Nanobody variants against the replication restart protein PriB

The surface of PriB that this nanobody covers combines a helix with neighbouring beta strands, where hydrophobic side chains lie among glutamines and glutamates. All structures and binding effects described here are computed, and none is measured.

Target sequence: MVTTNRLVLSGTVCKTPVRKVSPSGIPHCQFVLEHRSTQQEAGFSRQTWCRMPIVVSGQQSQALTHSITVGSQLTVEGFISCHQGRNGLNKLVLHAEQIEFIDSGD

Starting nanobody: EVQLLESGGGEVQPGGSLRLSCAASGFTFSRNSMSWYRQAPGKQREWVSYIDIVGTTLYAESVKGRFTISRDNAKNTLYLQMSSLRAEDTAVYYCAKGPLFTRRAPDESRVSVWGQGTLVTVKP

Backbone model:
Amino acid sequence: MVTTNRLVLSGTVCKTPVRKVSPSGIPHCQFVLEHRSTQQEAGFSRQTWCRMPIVVSGQQSQALTHSITVGSQLTVEGFISCHQGRNGLNKLVLHAEQIEFIDSGD
Amino acid sequence: EVQLLESGGGEVQPGGSLRLSCAASGFTFSRNSMSWYRQAPGKQREWVSYIDIVGTTLYAESVKGRFTISRDNAKNTLYLQMSSLRAEDTAVYYCAKGPLFTRRAPDESRVSVWGQGTLVTVKP
């Protein structure tokens, strides 16, 4: 059975990407994407913003720290998942499956 | 400006091999991921293969095991080695920039520049 879990978000990298390794030995790249936009909701304009933690898993992710810096403008597509942290705080993470530069990497 | 020049197309018998090249200019080739696409007569353009900046590759299911993408950053050139060619591989082949990262077939609507392409004809 296929269950939809897809998020597409554009924004600006607001924290330096970092490399990590999971307990199972899988490398990751983690960064934070800041989104800001104006949306229409119930006939009104709504200013929105969020800081979305992004994780990119696997060896392929290691090159991203050479391409992405604070200020990079990206569109990220993937699936979201929550992780309960210590003391019950939830952390929402976007697991990236595709990343594009918004303004091309000239 | 970004420029892409595909070459190496031609006529080939079924089961044959061909190597395509894509000369790239107008951007820093070594810092960009690259893809091949193809368009058969009367069909929509479809993605074929992808290579990232460290050499990680992806292939469309229809070409896995028969096509190999590679790159030479010193020559700003992208390659597609095609083997075991079939009639359904007949198409104009195009190279393209991007995306930065993908686990699956990239969205061709994000491609900003196309070259003239190179025609591959596999005779029946």

Numbering is sequential along each chain, with no antibody scheme. Each variant is built on and compared with the current lead, initially the starting nanobody.

1. Binder Thr56, in CDR2, rests against target Gln60. Is the p.Thr56Ser variant going to bind worse? Prediction: No, about equally. Serine only grazes Gln60, and binder Arg104 loses its salt bridge to target Glu77, so neither contact appears essential. The current lead stays.

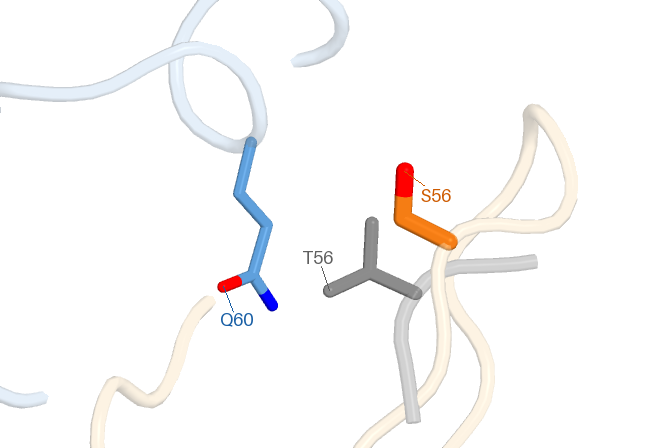
The replacement p.Thr56Ser beside target Gln60, with the old side chain gray, the new one orange and target residues blue. Each close-up shows one of several predicted models, with close polar atoms joined by dashes; some don't hold up in repeat predictions, and the text doesn't count them.

2. Binder Phe27 in CDR1 grazes target Asp106, while Arg110 in CDR3 brushes target Thr75 and Glu100. Does p.Phe27Pro + p.Arg110Tyr damage binding? Prediction: It doesn't; binding is stable. The nanobody shifts, setting Tyr110 against target Gln98, binder Val2 against target Asp103, and binder Thr28 against target Phe101 and Asp103. Binder Thr56 leaves target Gln60. The added contacts bring no net gain, and the pair is not kept.

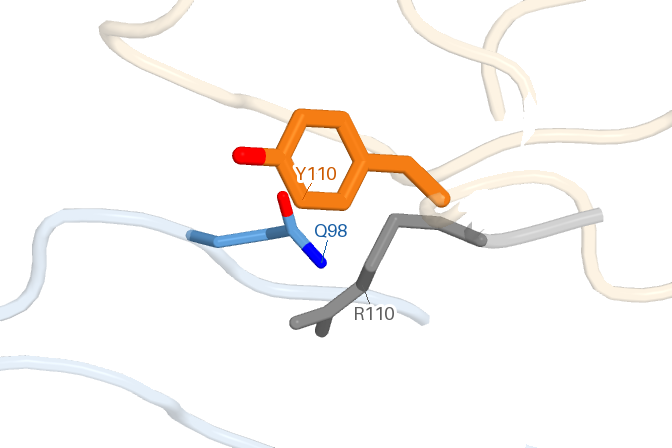
The replacement p.Arg110Tyr near target Gln98, with the old binder laid onto the new pose.

3. In CDR3, binder Leu100 lies against target Leu64, Ile68, Ile99 and Phe101, and binder Ala105 skims target Gln98. Is there any binding benefit from p.Leu100Phe + p.Ala105Pro? Prediction: Yes, a benefit. Phe100 keeps leucine's partners and its backbone hydrogen bond with target Ile99, and adds target Ser67. Pro105 makes no lasting contact. The pose shifts, bringing binder Arg31 onto target Phe101. The ring may fill the hydrophobic patch better, or proline may stiffen the loop. Both replacements are carried forward.

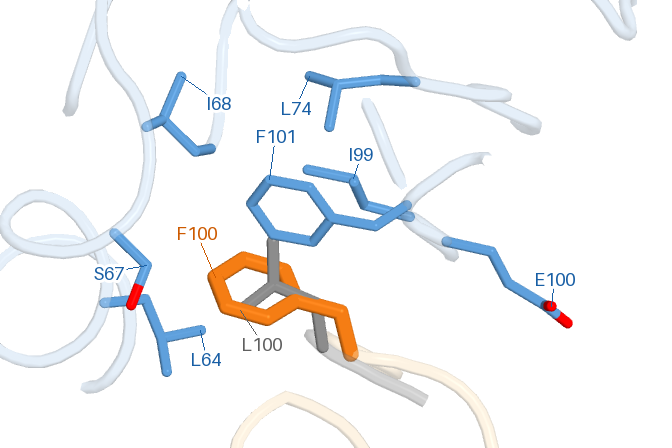
The replacement p.Leu100Phe among target Leu64, Ser67, Ile68, Ile99 and Phe101.

4. Binder Phe100 covers that patch, and binder Phe101 touches target Val56, Gln60, Leu64 and Glu97 through Ile99. Will p.Phe100Val + p.Phe101Leu bind worse? Prediction: Yes, far worse. No reliable pose emerges, so new contacts cannot be read. Shrinking both side chains plausibly removes too much hydrophobic bulk, and the current lead stands.

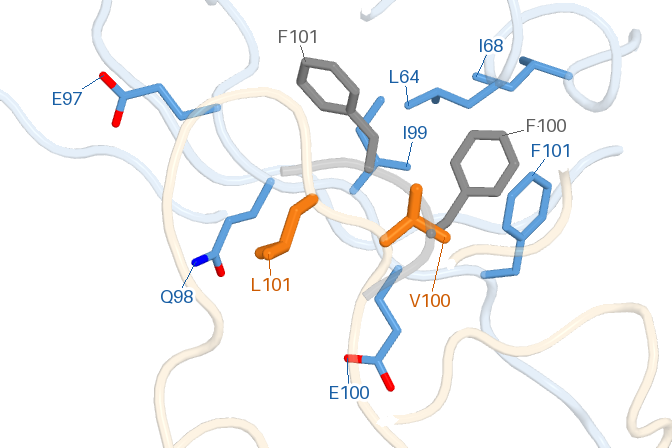
The pair p.Phe100Val + p.Phe101Leu with target Leu64, Ile68 and Glu97 through Phe101.

5. In CDR2, binder Asp52 and Ile53 lightly touch target Gln60 and Ser67, respectively. Does p.Asp52Gly + p.Ile53Thr damage binding? Prediction: It does; binding suffers greatly. The nanobody cannot be placed with confidence. Such faint original contacts do not explain the loss, though glycine might loosen the loop. The pair is dropped.

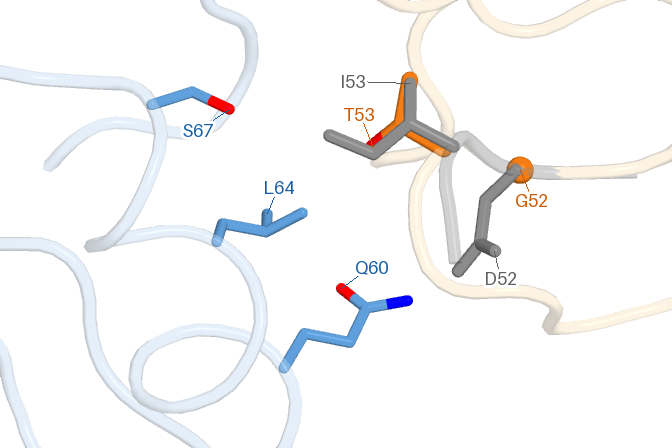
The pair p.Asp52Gly + p.Ile53Thr, laid onto the earlier pose, near target Gln60, Leu64 and Ser67.

6. Binder Phe101 spans target Val56, Gln60, Leu64 and Glu97 through Ile99. Does p.Phe101Leu alone bring any binding benefit? Prediction: No benefit, no harm. Leucine retains only target Leu64 and Ile99, including the backbone bond to the latter, while binder Val54 gains contact with Leu64. This suggests that the loss in variant 4 comes from Val100 or from the combination. The current lead keeps Phe101.

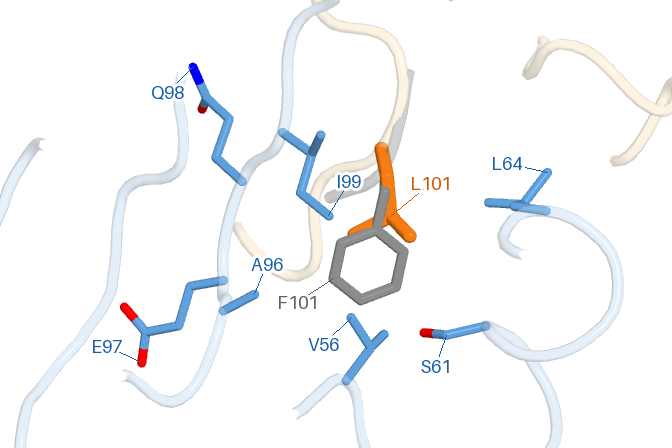
The replacement p.Phe101Leu facing target Val56, Ser61, Leu64 and Ala96 through Ile99.

7. Binder Arg103, in CDR3, lies along target Glu97, and their backbones share a hydrogen bond. Is p.Arg103Gly going to bind worse? Prediction: Yes, much worse. The variant has no dependable pose and is set aside. Glycine can in principle make the same backbone bond, so lost side-chain packing or added flexibility is the likelier cause.

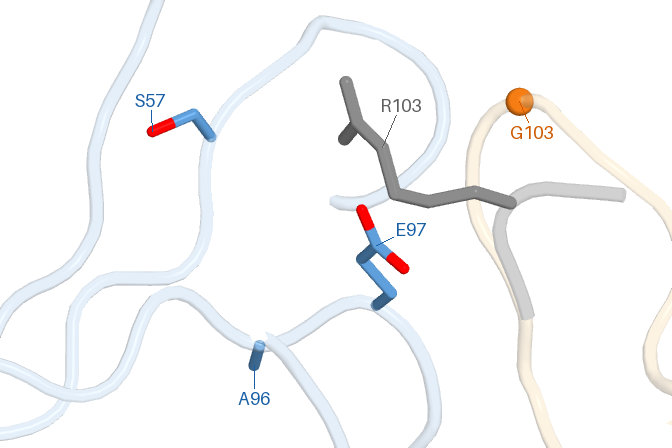
The replacement p.Arg103Gly beside target Ser57, Ala96 and Glu97.

8. Binder Ile53 just reaches Ser67 on the target helix. Does p.Ile53Thr by itself damage binding? Prediction: It doesn't; binding improves. Thr53 grazes target Leu64, and binder Val54 settles against the same residue. Binder Phe101 trades target Gln60 for Ser61 and Ala96. The smaller, more polar side chain may help by letting its neighbours seat better. This becomes the current lead, and it implicates Gly52, alone or in combination, in variant 5.

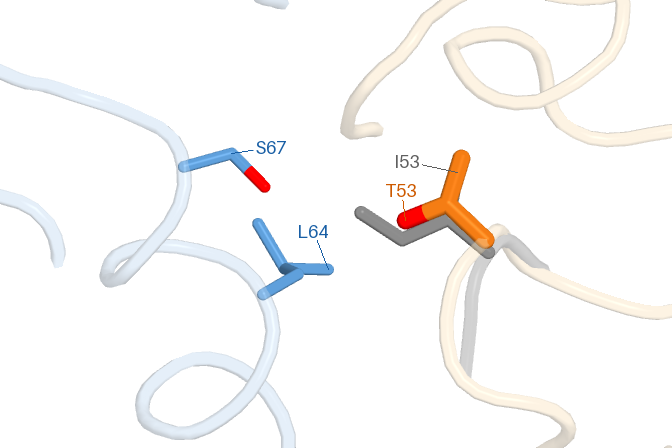
The replacement p.Ile53Thr near target Leu64 and Ser67.

9. Binder Arg103 now bonds to the backbones of target Ala96 and Glu97. Binder Arg110 forms a salt bridge with target Glu77 and a hydrogen bond with Gln98, but sits near the like charge of target Arg6. Any binding benefit from p.Arg103Met + p.Arg110Gln? Prediction: None; the pair is a liability. Met103 holds Glu97 but loses the Ala96 bond, and Gln110 only brushes Gln98. Binder Arg104 takes over Glu77 and Gln98, apparently without making up the difference. Either replacement could be responsible, and both arginines stay.

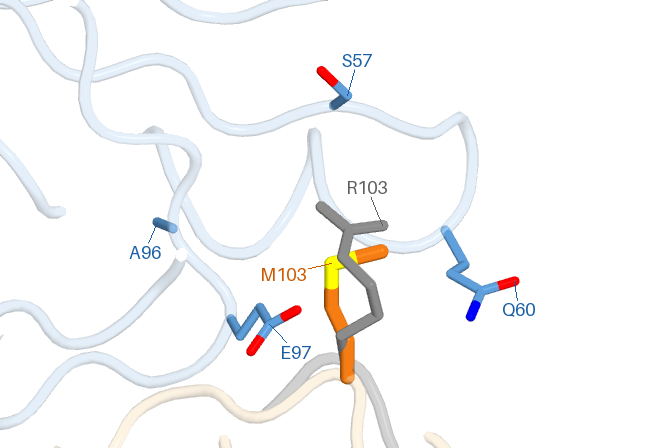
The replacement p.Arg103Met with target Ser57, Gln60, Ala96 and Glu97.

10. Binder Phe100 and Phe101 share target Leu64 and Ile99, and between them also cover target Val56, Ile68 and Ala96. Will p.Phe100Leu + p.Phe101Leu bind worse? Prediction: Yes, far worse. No trustworthy pose remains. Each leucine allows a modelled complex in an earlier design where its neighbour is phenylalanine, so this surface may need at least one ring. The current lead is unchanged.

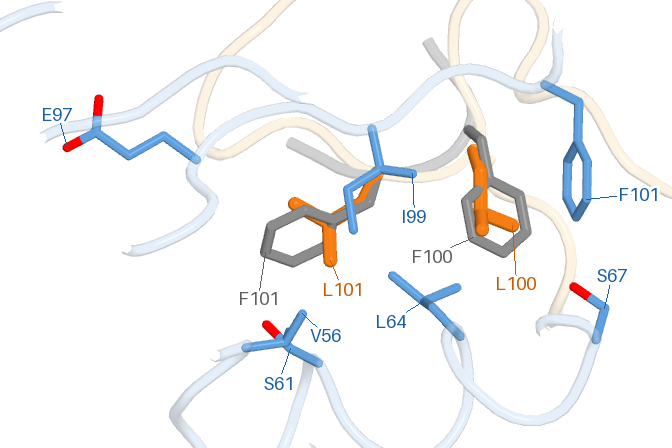
The pair p.Phe100Leu + p.Phe101Leu against target Val56, Leu64, Ser67, Ile99 and Phe101.

11. Binder Arg103 rests on target Glu97 and bonds to the backbone there and at Ala96. Does p.Arg103Trp damage binding? Prediction: It does, severely. Tryptophan still leans on Glu97, but both hydrogen bonds disappear, and binder Phe101 loses target Ala96. The rigid, bulky ring probably keeps the loop from lining up with the strand. Arginine is retained.

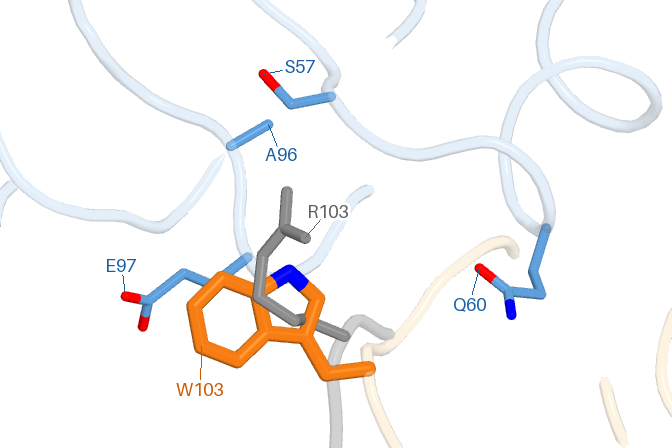
The replacement p.Arg103Trp beside target Ser57, Gln60, Ala96 and Glu97.

12. Binder Pro99, in CDR3, sits against target Gln98 and Glu100, while binder Arg103 engages target Ala96 and Glu97. Is any binding gained with p.Pro99Glu + p.Arg103Ser? Prediction: None; it is a major liability. The pose becomes uncertain. Glutamate may be repelled by this acidic strand, and serine lacks arginine's reach, but their effects cannot be separated. Neither is kept.

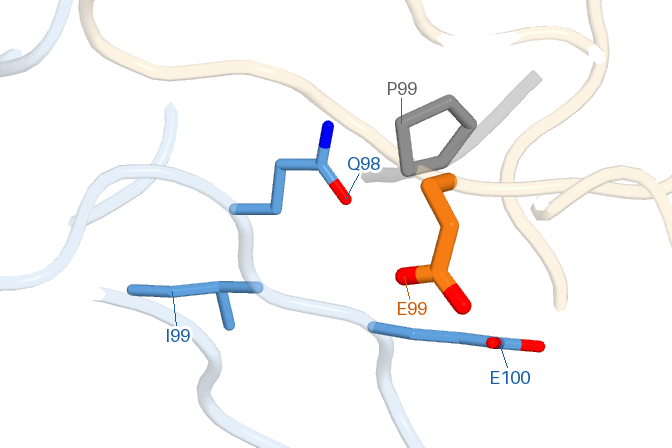
The replacement p.Pro99Glu alongside target Gln98, Ile99 and Glu100.

13. Binder Arg31, in CDR1, leans on target Phe101. Is p.Arg31Met going to bind worse? Prediction: Yes, worse. Methionine keeps that contact and adds target Ser67, while binder Arg110 no longer packs against target Gln98 or sits close to Arg6. These contacts offer no clear explanation. The current lead keeps Arg31.

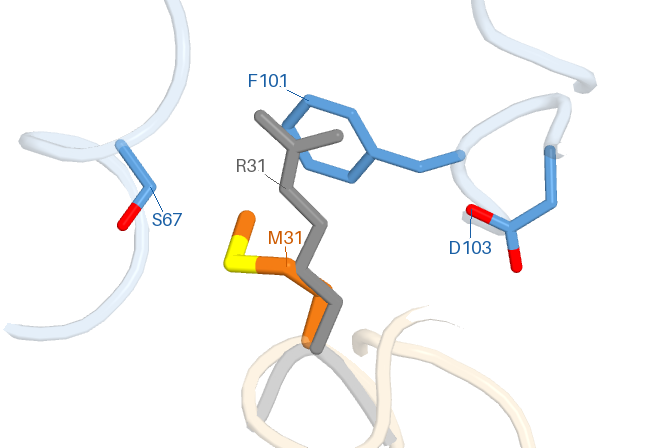
The replacement p.Arg31Met near target Ser67, Phe101 and Asp103.

14. In CDR3, binder Thr102 skims target Glu97 and Gln98, and binder Pro106 has no persistent target contact. Does p.Thr102Val + p.Pro106Lys damage binding? Prediction: It doesn't; binding improves. Val102 touches as lightly as threonine, and Lys106 finds no steady partner. Binder Arg110 loses both its closeness to target Arg6 and its packing on Gln98, but that also happens in variant 13, so contacts do not explain the gain. Valine's preference for extended backbones or lysine's charge near an acidic surface might contribute. Both join the current lead.

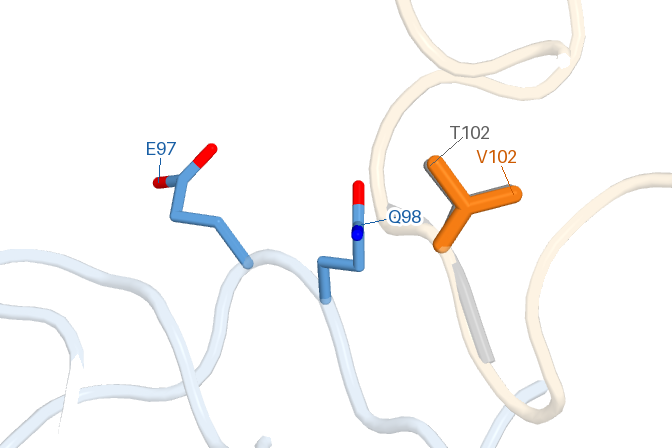
The replacement p.Thr102Val next to target Glu97 and Gln98.

15. Binder Phe101 contacts target Val56, Ser61, Leu64 and Ala96 through Ile99, and binder Arg103 bonds to the target backbone at Ser57, Ala96 and Glu97. Any binding benefit from p.Phe101Leu + p.Arg103Tyr? Prediction: None; it is a liability. Leu101 reaches only Leu64 and Ile99, Tyr103 holds only Glu97, and binder Arg104 loses its salt bridge to Glu97. Since leucine alone is tolerated in variant 6, tyrosine or the combination is the likelier cause, although the background differs. The pair is not adopted.

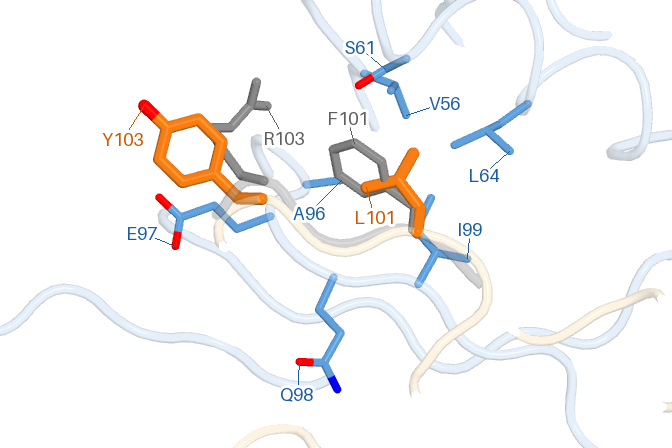
The pair p.Phe101Leu + p.Arg103Tyr with target Val56, Ser61, Leu64 and Ala96 through Ile99.

16. Binder Arg31 touches target Phe101, while the binder's own Phe101 bridges the target helix and strands. Will p.Arg31Leu + p.Phe101Val bind worse? Prediction: Yes, by a wide margin. Leu31 preserves arginine's contact, but Val101 meets only target Leu64 and Ile99. Binder Arg103 loses its bonds to target Ser57 and Ala96 and takes over the Glu97 salt bridge from binder Arg104. Valine may be too short for this site, and losing Arg31 may add to the cost, as variant 13 suggests. The current lead holds.

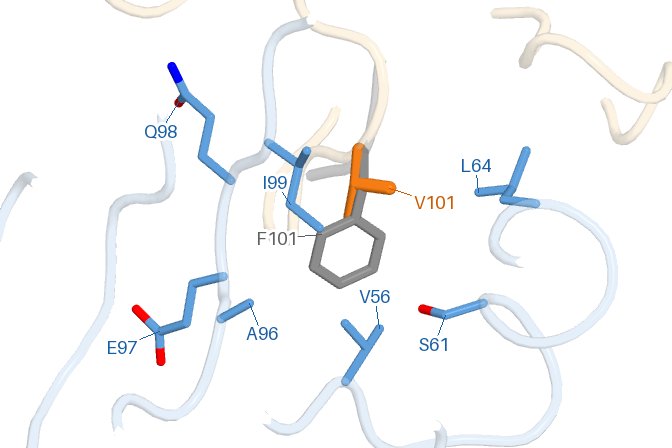
The replacement p.Phe101Val facing target Val56, Ser61, Leu64 and Ala96 through Ile99.

17. Binder Asp52 grazes target Gln60 and Leu64, and binder Val102 brushes target Glu97 and Gln98. Does p.Asp52Arg + p.Val102Ile damage binding? Prediction: It does; binding suffers badly. There is no credible pose to inspect. Reversing the charge at position 52 is the more drastic change, and variant 5 also hints that Asp52 matters, but isoleucine could crowd CDR3 too. Neither is carried forward.

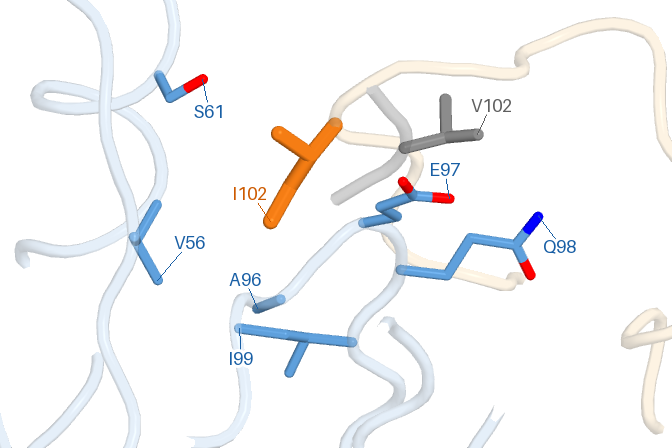
The replacement p.Val102Ile near target Val56, Ser61 and Ala96 through Ile99.

The best design overall is variant 14, which carries p.Ile53Thr + p.Leu100Phe + p.Thr102Val + p.Ala105Pro + p.Pro106Lys. It is predicted to bind far better than the starting nanobody, with a confidently modelled interface.

Final sequence: EVQLLESGGGEVQPGGSLRLSCAASGFTFSRNSMSWYRQAPGKQREWVSYIDTVGTTLYAESVKGRFTISRDNAKNTLYLQMSSLRAEDTAVYYCAKGPFFVRRPKDESRVSVWGQGTLVTVKP

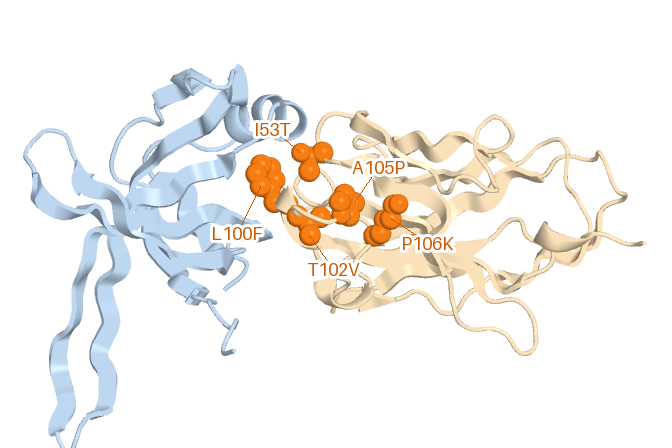
The whole final complex, with the target pale blue, the binder pale orange and side chains that differ from the start as orange spheres.

For this face of PriB, the predictions favor a CDR3 that runs along the target strand, pairing backbones at target Glu97 and Ile99, and covers the hydrophobic surface around target Leu64 and Ile99. The preferred arrangement has phenylalanine at binder positions 100 and 101. Leucine at 101 is tolerated as a single replacement beside Phe100.

Around this core, the predictions favor arginines. Binder Arg103 reaches the target backbone at Ser57 and Ala96, and every variant replacing it fares worse. Binder Arg104 and Arg110 pair with target Glu97 and Glu77, although one variant loses Arg110 without harm, and binder Arg31 outperforms methionine against target Phe101. Where the binder touches lightly or not at all, the favored choices are Thr53 beside a retained Asp52, along with Val102, Pro105 and Lys106, three residues whose individual contributions are unresolved.

The changes to avoid in the binder, by these predictions, are shrinking both phenylalanines together, putting glycine or tryptophan at 103 and, less certainly because they appear only in pairs, replacing Asp52 or putting an acid at 99.